# Designing a minibinder against a DUF1822 domain

The target is a DUF1822 domain-containing protein from Oscillatoriales: MATFARSGARSGDNEDITPGISRGRTIDLGIQLAGNSVALIVHFTQESENKRNILLQVHPGGGKTYLPPDVELIVFDDTGGVFLEARSRSADNWIQLEFRGEPGERFSVKVALGDASIVEDFVI

The starting binder has 84 residues: DLDYRKASYGSTEDGYNDTDVYITLDTDDEEEALKELEEILEKLIEEYKEGKNILNITVFWKGKIINISIVFDDGEYTITVKVN

Here is the predicted structure of the unmutated complex.
Amino acid sequence: MATFARSGARSGDNEDITPGISRGRTIDLGIQLAGNSVALIVHFTQESENKRNILLQVHPGGGKTYLPPDVELIVFDDTGGVFLEARSRSADNWIQLEFRGEPGERFSVKVALGDASIVEDFVI
Amino acid sequence: DLDYRKASYGSTEDGYNDTDVYITLDTDDEEEALKELEEILEKLIEEYKEGKNILNITVFWKGKIINISIVFDDGEYTITVKVN
Repeated sequence: MATFARSGARSGDNEDITPGISRGRTIDLGIQLAGNSVALIVHFTQESENKRNILLQVHPGGGKTYLPPDVELIVFDDTGGVFLEARSRSADNWIQLEFRGEPGERFSVKVALGDASIVEDFVI
Repeated sequence: DLDYRKASYGSTEDGYNDTDVYITLDTDDEEEALKELEEILEKLIEEYKEGKNILNITVFWKGKIINISIVFDDGEYTITVKVN
């Protein structure tokens, strides 16, 4: 768990949980891309009545320390435009995107390596 | 209500995590824009000051780009600003 996704994005695995807003939801997807195993973690946290924090993290799978280089993690907004993106480097242990939205808004997440990709759709 | 987006990279090679931050300021008023930016920067400093972090912040205001780099080293930090 990356402290910067928030030292304590304060989702349910932290002792420092703010009362009344500590609801979180975590989705863990194992992905095979061109013979490489990675995991996509999607974490939703309620920050206020009308605002949620979305944390997307890609980790190496199969017990490896480093991601393959050039893994792309991309968020598309509801118009199909690129909203936020990261591309792994040769010595990265993980890559991560963080943004905020209102409940009910939609976004898509693409995880890609070379010609292989997976796209998942989410509602905030 | 302050809105920004982040892309982060974790590396064990140099011990620093890198974070790209994207901030869009929508106001036409320079004083209001600077106040909003200051508030965001204060939150980022509080969030990242206790670790080894490099922030590369891109601020968009009225078609202009301001680049701010902050390097944190366990409670100490250095800020560099470049206006383009």

The site spans target residues F83 to G101, mostly strands with a loop from R89 to D92, plus nearby K51 and Y66. The binder's first strand pairs with the target strand running from N93 to G101. Every swap is in the binder and is judged against the best design so far. All structures and outcomes are model predictions, so experiments might show different binding effects.

## 1. K6D and S8N

What happens when the first strand takes K6D and S8N?

Prediction: The modelled interface deteriorates sharply, and no reliable pose emerges. Binder K6 had formed a salt bridge with target E98, while S8 lay against target W94. Aspartate would put like charges together, a plausible cause, though the asparagine may contribute.

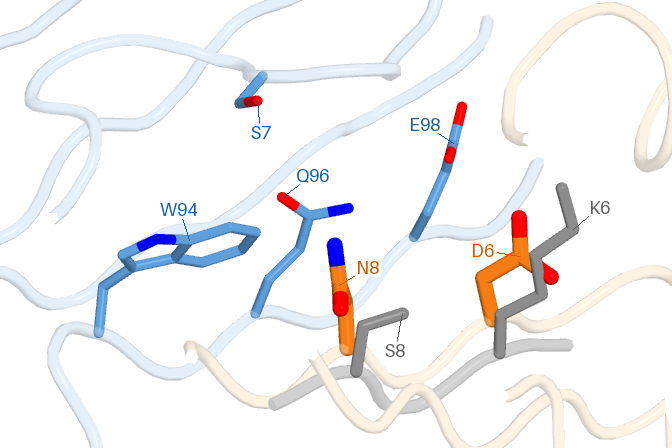
K6D and S8N near target W94, Q96 and E98, with old side chains gray, new ones orange and target residues blue. Here and below, any dashes link polar atoms that lie close in one sampled model; a bond that most other predictions lack is treated as absent in the text.

## 2. T12S and E13V

How does the loop after that strand respond to T12S and E13V?

Prediction: The design is predicted to bind more weakly. Serine hydrogen-bonds to target N93 but loses threonine's bond to target Y66, and valine gives up glutamate's contact with target A91. The salt bridge from binder D18 to target R89 also disappears.

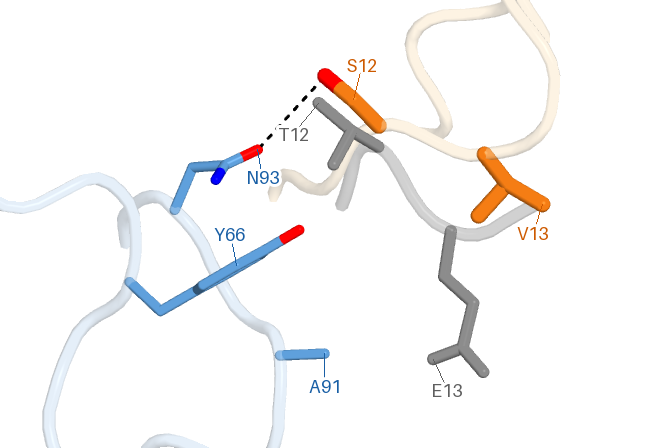
T12S and E13V with target Y66, A91 and N93.

## 3. R5F, K6Q and S11Y

What follows from R5F and K6Q in the strand, with S11Y in the loop?

Prediction: Predicted affinity is much lower. Binder R5 and S11 had hydrogen-bonded to the backbone of target F83 and A91, respectively. Phenylalanine cannot make such a bond, and glutamine lacks the charge to pair with target E98. With the pose uncertain, the causes cannot be separated.

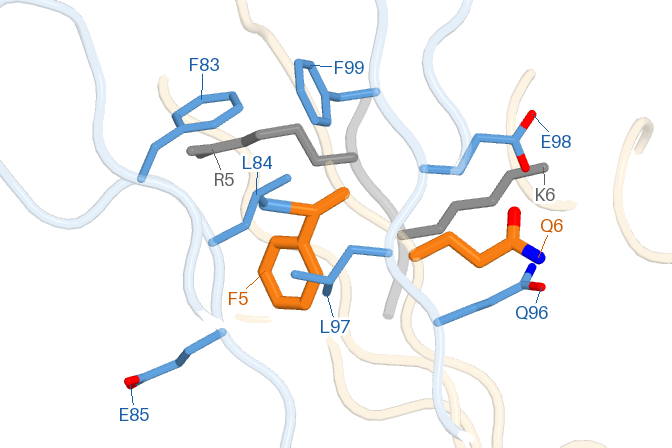
K6Q and R5F with target F83, L84 and E98.

## 4. K6Y and E13L

How do K6Y in the strand and E13L in the loop fare?

Prediction: The design is far inferior by the score, and the model cannot place it with confidence. Tyrosine removes the positive charge beside target E98, the likelier problem, while leucine replaces a side chain that touched target A91.

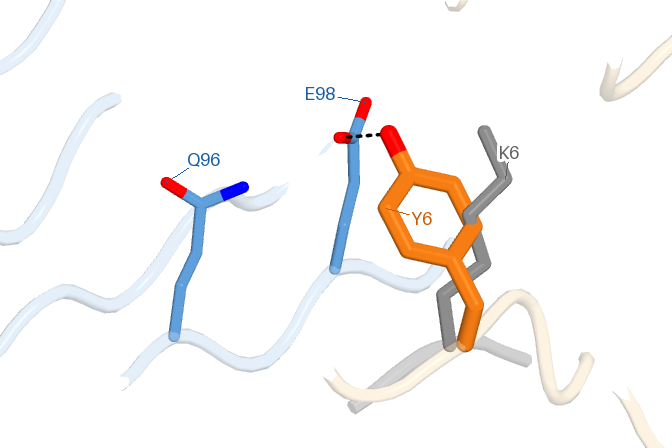
K6Y with target Q96 and E98.

## 5. D3S and Y4L

What do D3S and Y4L do where the first strand begins?

Prediction: The modelled interface improves, and both swaps are carried forward. Neither old residue held a steady contact. Serine makes none either, and leucine only grazes target E98, F99 and R100.

The gains lie next door. Binder D1 takes over from L2 in hydrogen-bonding to target R100, and L2 settles against target F83. Smaller side chains may let this end of the chain sit better.

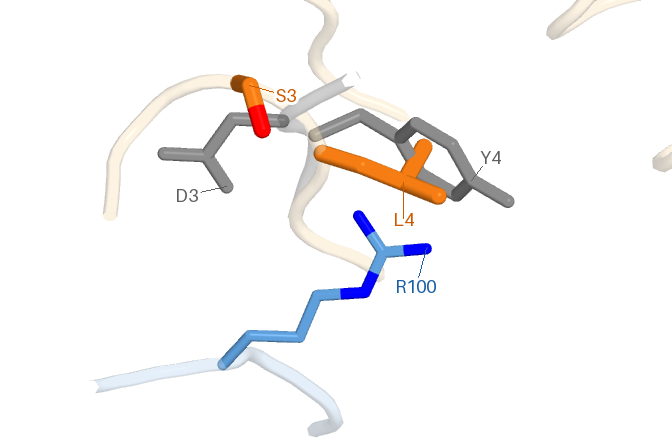
Y4L and D3S with target R100.

## 6. R5Y, A7N and E13K

What comes of R5Y and A7N in the strand, together with E13K?

Prediction: Binding is predicted to be much weaker, with no dependable pose. Binder R5 had rested on target F83 and L84, and A7 lay lightly against target A86 and L97. Tyrosine and asparagine may fit these spots poorly, while lysine reverses a charge near target A91.

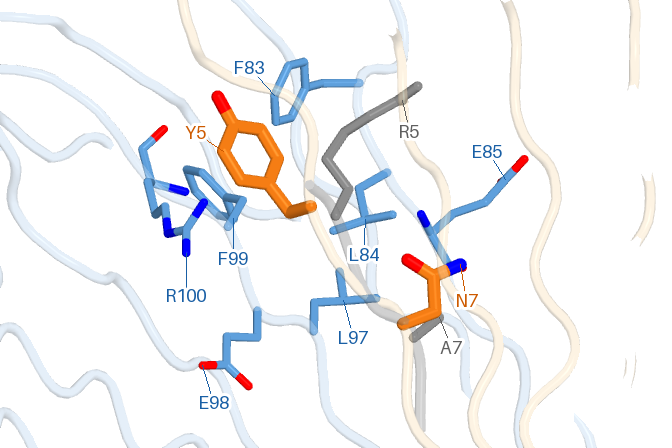
R5Y and A7N, laid onto the earlier design's pose, with target F83, L84 and L97.

## 7. S3G and T12Q

What is the effect of the loop swaps S3G and T12Q?

Prediction: Predicted affinity is essentially unchanged, so neither is kept. Glycine gains backbone pairing with target R100, while binder D1 loses its hold on R100 and its salt bridge to target K51. Glutamine drops the bond to target Y66 and only brushes N93. Gains and losses may cancel.

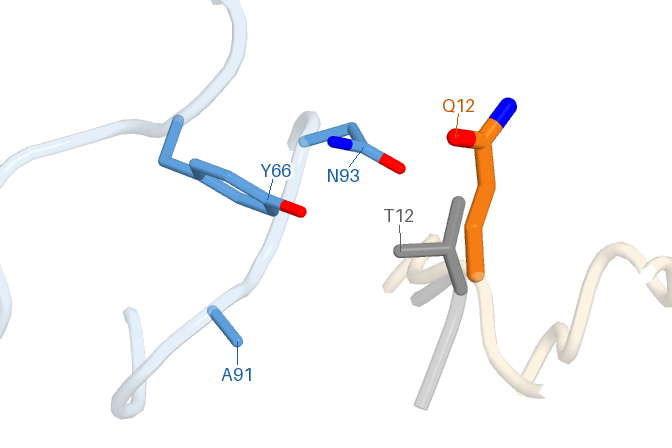
T12Q with target Y66, A91 and N93.

## 8. S8L and G10F

How does the strand respond to the larger side chains of S8L and G10F?

Prediction: The modelled interface deteriorates greatly, and the binder's placement becomes uncertain. Binder S8 had paired with the backbone of target Q96, and G10 with that of target N93 and W94. Small residues probably allow this close approach.

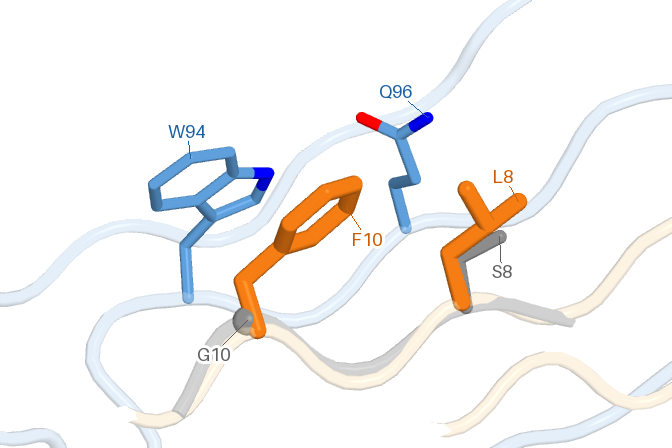
G10F and S8L with target W94 and Q96.

## 9. D1S and Y77E

What about D1S at the chain's tip and Y77E in the fifth strand?

Prediction: The design is inferior by the score. Serine loses the salt bridge to target K51 and scarcely reaches target R100, while position 77 makes no steady contact in either form. Binder K6 also loses its salt bridge to target E98, and new bonds from binder Y16 to target A91 and D92 apparently do not compensate.

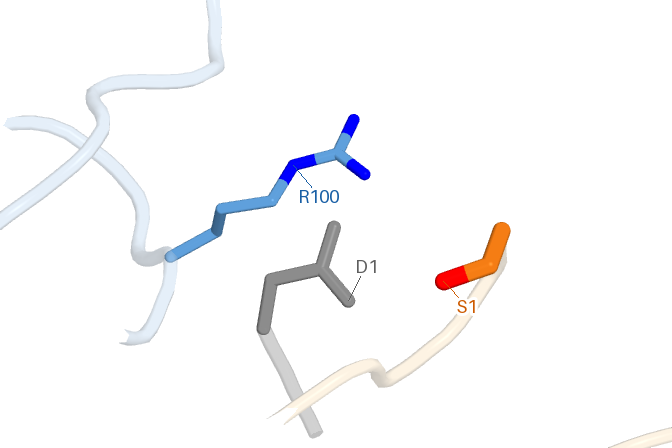
D1S with target R100, the old binder laid onto the new pose.

## 10. L4I and S8L

What happens with L4I and S8L, both in the first strand?

Prediction: Predicted affinity falls steeply. Isoleucine rests against target R100, and leucine touches target W94 and Q96 with backbone pairing intact. Binder D1, however, lets go of target K51 and R100. The contacts do not explain so large a drop, and extra packing is evidently no guarantee of a better score.

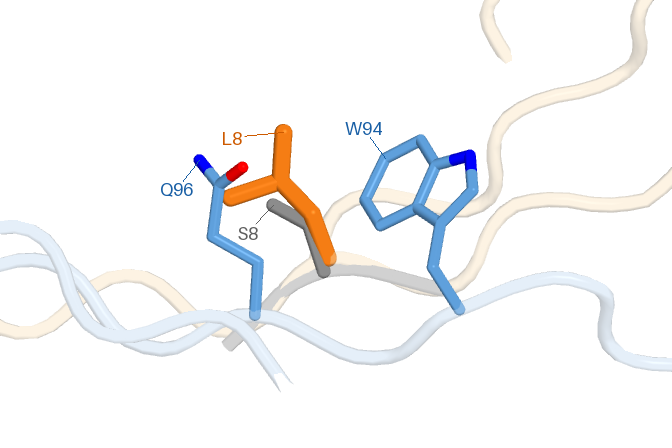
S8L with target W94 and Q96.

## 11. R5Y and N17L

How does R5Y fare alongside N17L in the second strand?

Prediction: The design is predicted to bind far more weakly, and its pose is unresolved. Binder N17 had touched target W94 in the starting design. An aromatic residue again replaces R5 beside target F83 and L84, suggesting a poor fit for rings, though none is tested alone.

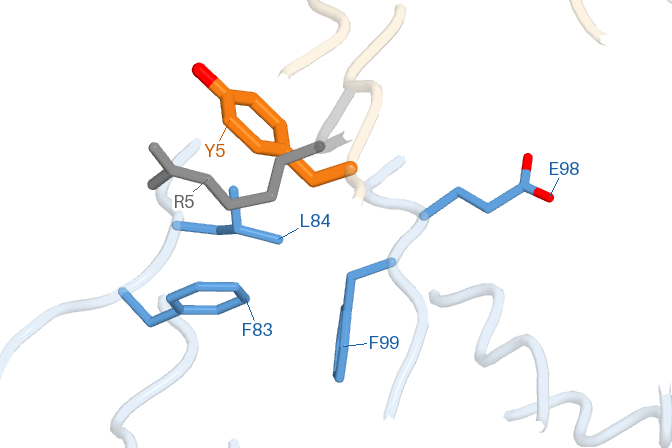
R5Y with target F83, L84, E98 and F99.

## 12. D1M and R5E

What results from D1M together with the charge reversal R5E?

Prediction: The score holds about level, and the swaps are not kept. Methionine loses the salt bridge to target K51 and only skims R100. Glutamate loses arginine's hydrogen bond but lies against target F83, L84 and F99. A flexible side chain may therefore matter more than positive charge at position 5.

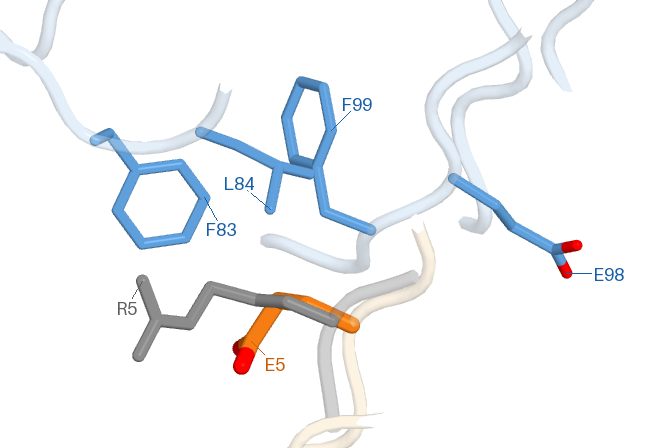
R5E with target F83, L84, E98 and F99.

## 13. R5Q, G10D and E13D

Where do R5Q and G10D in the strand, plus E13D, leave the design?

Prediction: It is greatly inferior by the score and lacks a trustworthy pose. Since position 5 tolerated glutamate, G10D is the stronger suspect: it adds bulk and charge where glycine met target N93 and W94. The shorter side chain at position 13 may also miss target A91.

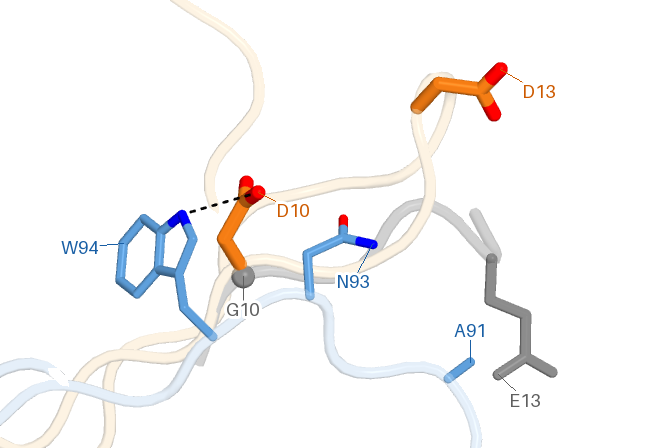
G10D and E13D with target A91, N93 and W94.

## 14. T12E, D14Y and E50D

What do the loop swaps T12E, D14Y and E50D bring?

Prediction: The design is predicted to bind more tightly and becomes the best design so far. E12 trades threonine's bond to target Y66 for packing and a backbone hydrogen bond with target N93. Y14 lies against target R89 and A91, where aspartate had no steady contact. Position 50 stays out of the interface.

An aromatic ring suits arginine's flat, charged end, so tyrosine is a plausible contributor, but no design isolates it.

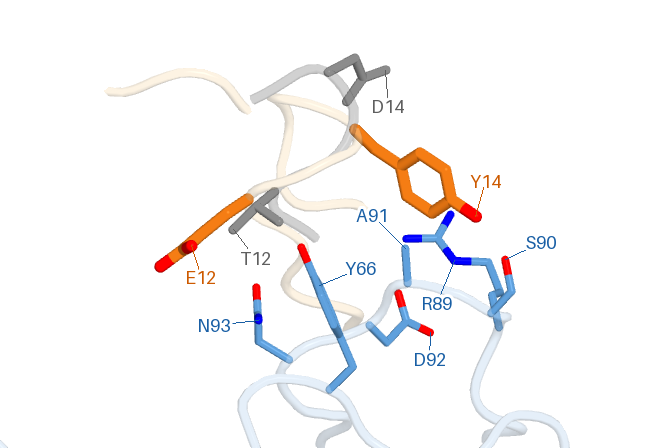
T12E and D14Y with target Y66, R89, A91 and N93.

## 15. K6I, S8T and N67D

How do K6I and S8T in the first strand fare with N67D in the fourth?

Prediction: Predicted affinity is far lower. Isoleucine and threonine preserve backbone pairing with target E98 and Q96, but the salt bridge to E98 is gone, and binder Y14 leaves target R89. Position 67 has no steady target contact before or after.

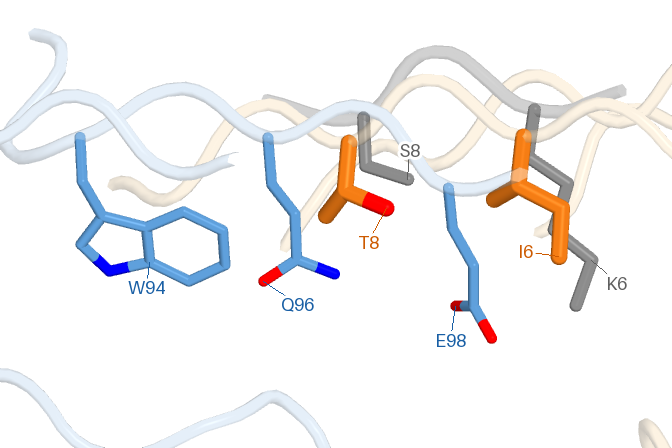
K6I and S8T with target W94, Q96 and E98.

## 16. K6I, S8T and E12Q

And if K6I and S8T come with E12Q instead?

Prediction: The modelled interface deteriorates. The salt bridge to target E98 is again missing. Glutamine keeps the backbone bond to target N93 but no longer nestles against it, and the loop loosens: binder S11 and E13 release target A91, and Y14 releases R89.

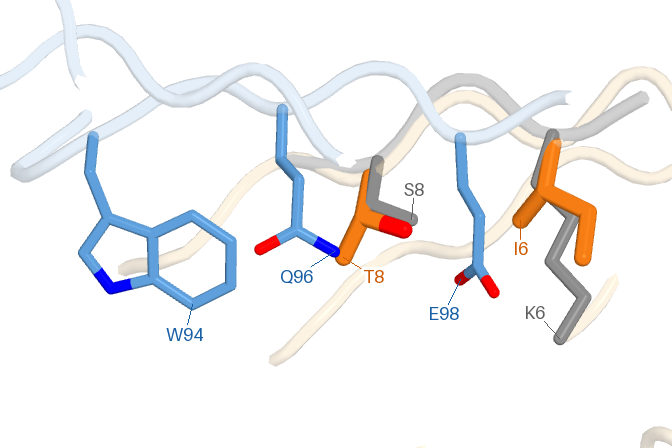
K6I and S8T with target W94, Q96 and E98.

## 17. D1S and K6I

What happens when D1S accompanies K6I?

Prediction: Binding is predicted to weaken greatly. Serine shifts from target K51 and R100 to a backbone hydrogen bond with target E105. Isoleucine still touches target E98 but cannot match its charge. Losing both salt bridges probably outweighs the new contacts of binder L2 and S3.

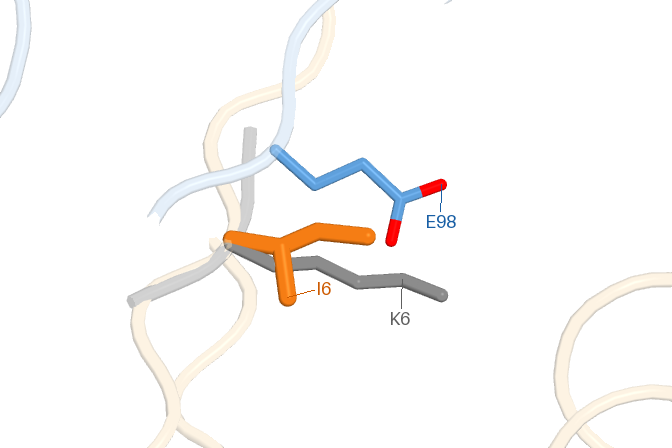
K6I with target E98.

## 18. K6I and S8T

What do K6I and S8T do with no other swap?

Prediction: The design is far inferior by the score. Packing and backbone pairing persist at both positions, and only the salt bridge to target E98 disappears, which points to the charge of binder K6, though threonine's bulk may count too. The drop was milder with E12Q added, which the contacts do not explain.

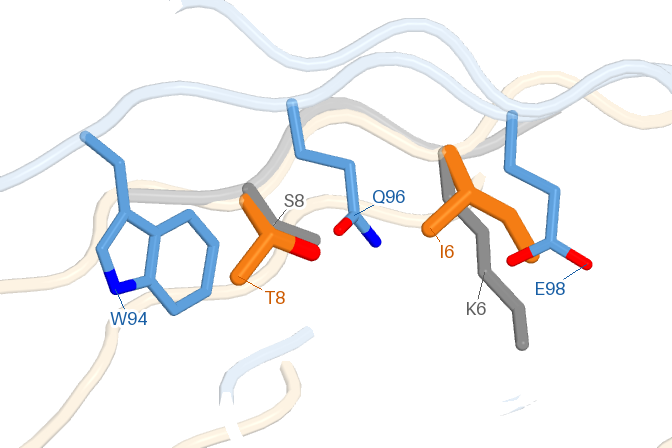
K6I and S8T with target W94, Q96 and E98.

## 19. G10S and E13N

What follows from G10S in the strand and E13N in the loop?

Prediction: Predicted affinity drops sharply. Serine touches and hydrogen-bonds to target N93 and W94, but glycine's backbone pairing with N93 is lost. Asparagine leaves target A91, and binder Y14 loses both R89 and A91. Even a small side chain at position 10 may displace the loop, although E13N could share responsibility.

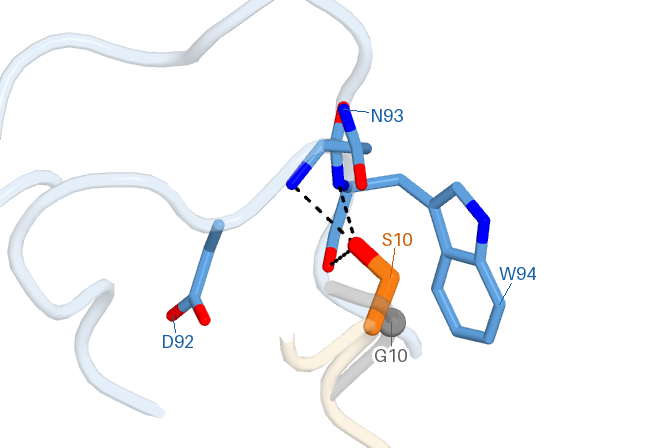
G10S with target D92, N93 and W94.

## What this target wants

Design 14 is the overall best, carrying D3S, Y4L, T12E, D14Y and E50D. It is far superior to the start by the score, and its interface is predicted with confidence.

Its sequence is: DLSLRKASYGSEEYGYNDTDVYITLDTDDEEEALKELEEILEKLIEEYKDGKNILNITVFWKGKIINISIVFDDGEYTITVKVN

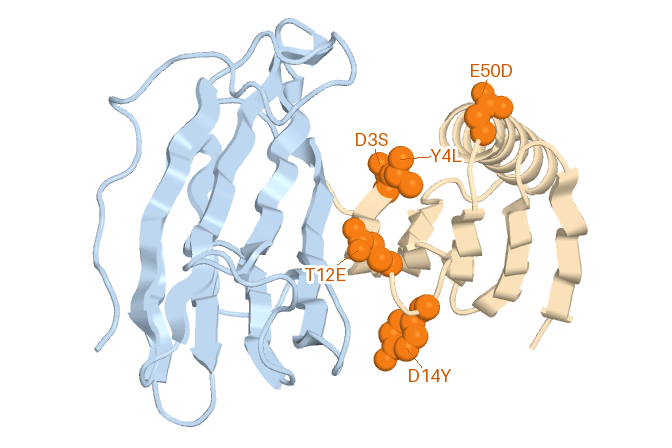
The final complex, with the target pale blue, the binder pale orange and side chains that differ from the start as orange spheres.

The predictions favor a binder strand whose positions 6, 8 and 10 pair with the backbone of target E98, Q96, W94 and N93. They favor lysine at 6 to match E98, a small serine at 8 beside W94, and glycine at 10. Every design altering one of these scores lower, though always with other swaps present. Binder Y9, never varied, covers target A86, R89 and I95.

Around this core, the model prefers a flexible side chain at binder position 5, arginine or possibly glutamate, over target F83 and L84. Aspartate at 1 suits target K51 and R100, though it is not essential, and serine and leucine at 3 and 4 work as a pair. In the binder's loop, the favored arrangement is E12 against target N93, S11 and E13 at target A91, and an aromatic Y14 over target R89, which also pairs with binder D18.

The predictions argue against removing the positive charge at binder position 6, enlarging 8 or 10, and placing an aromatic ring at 5.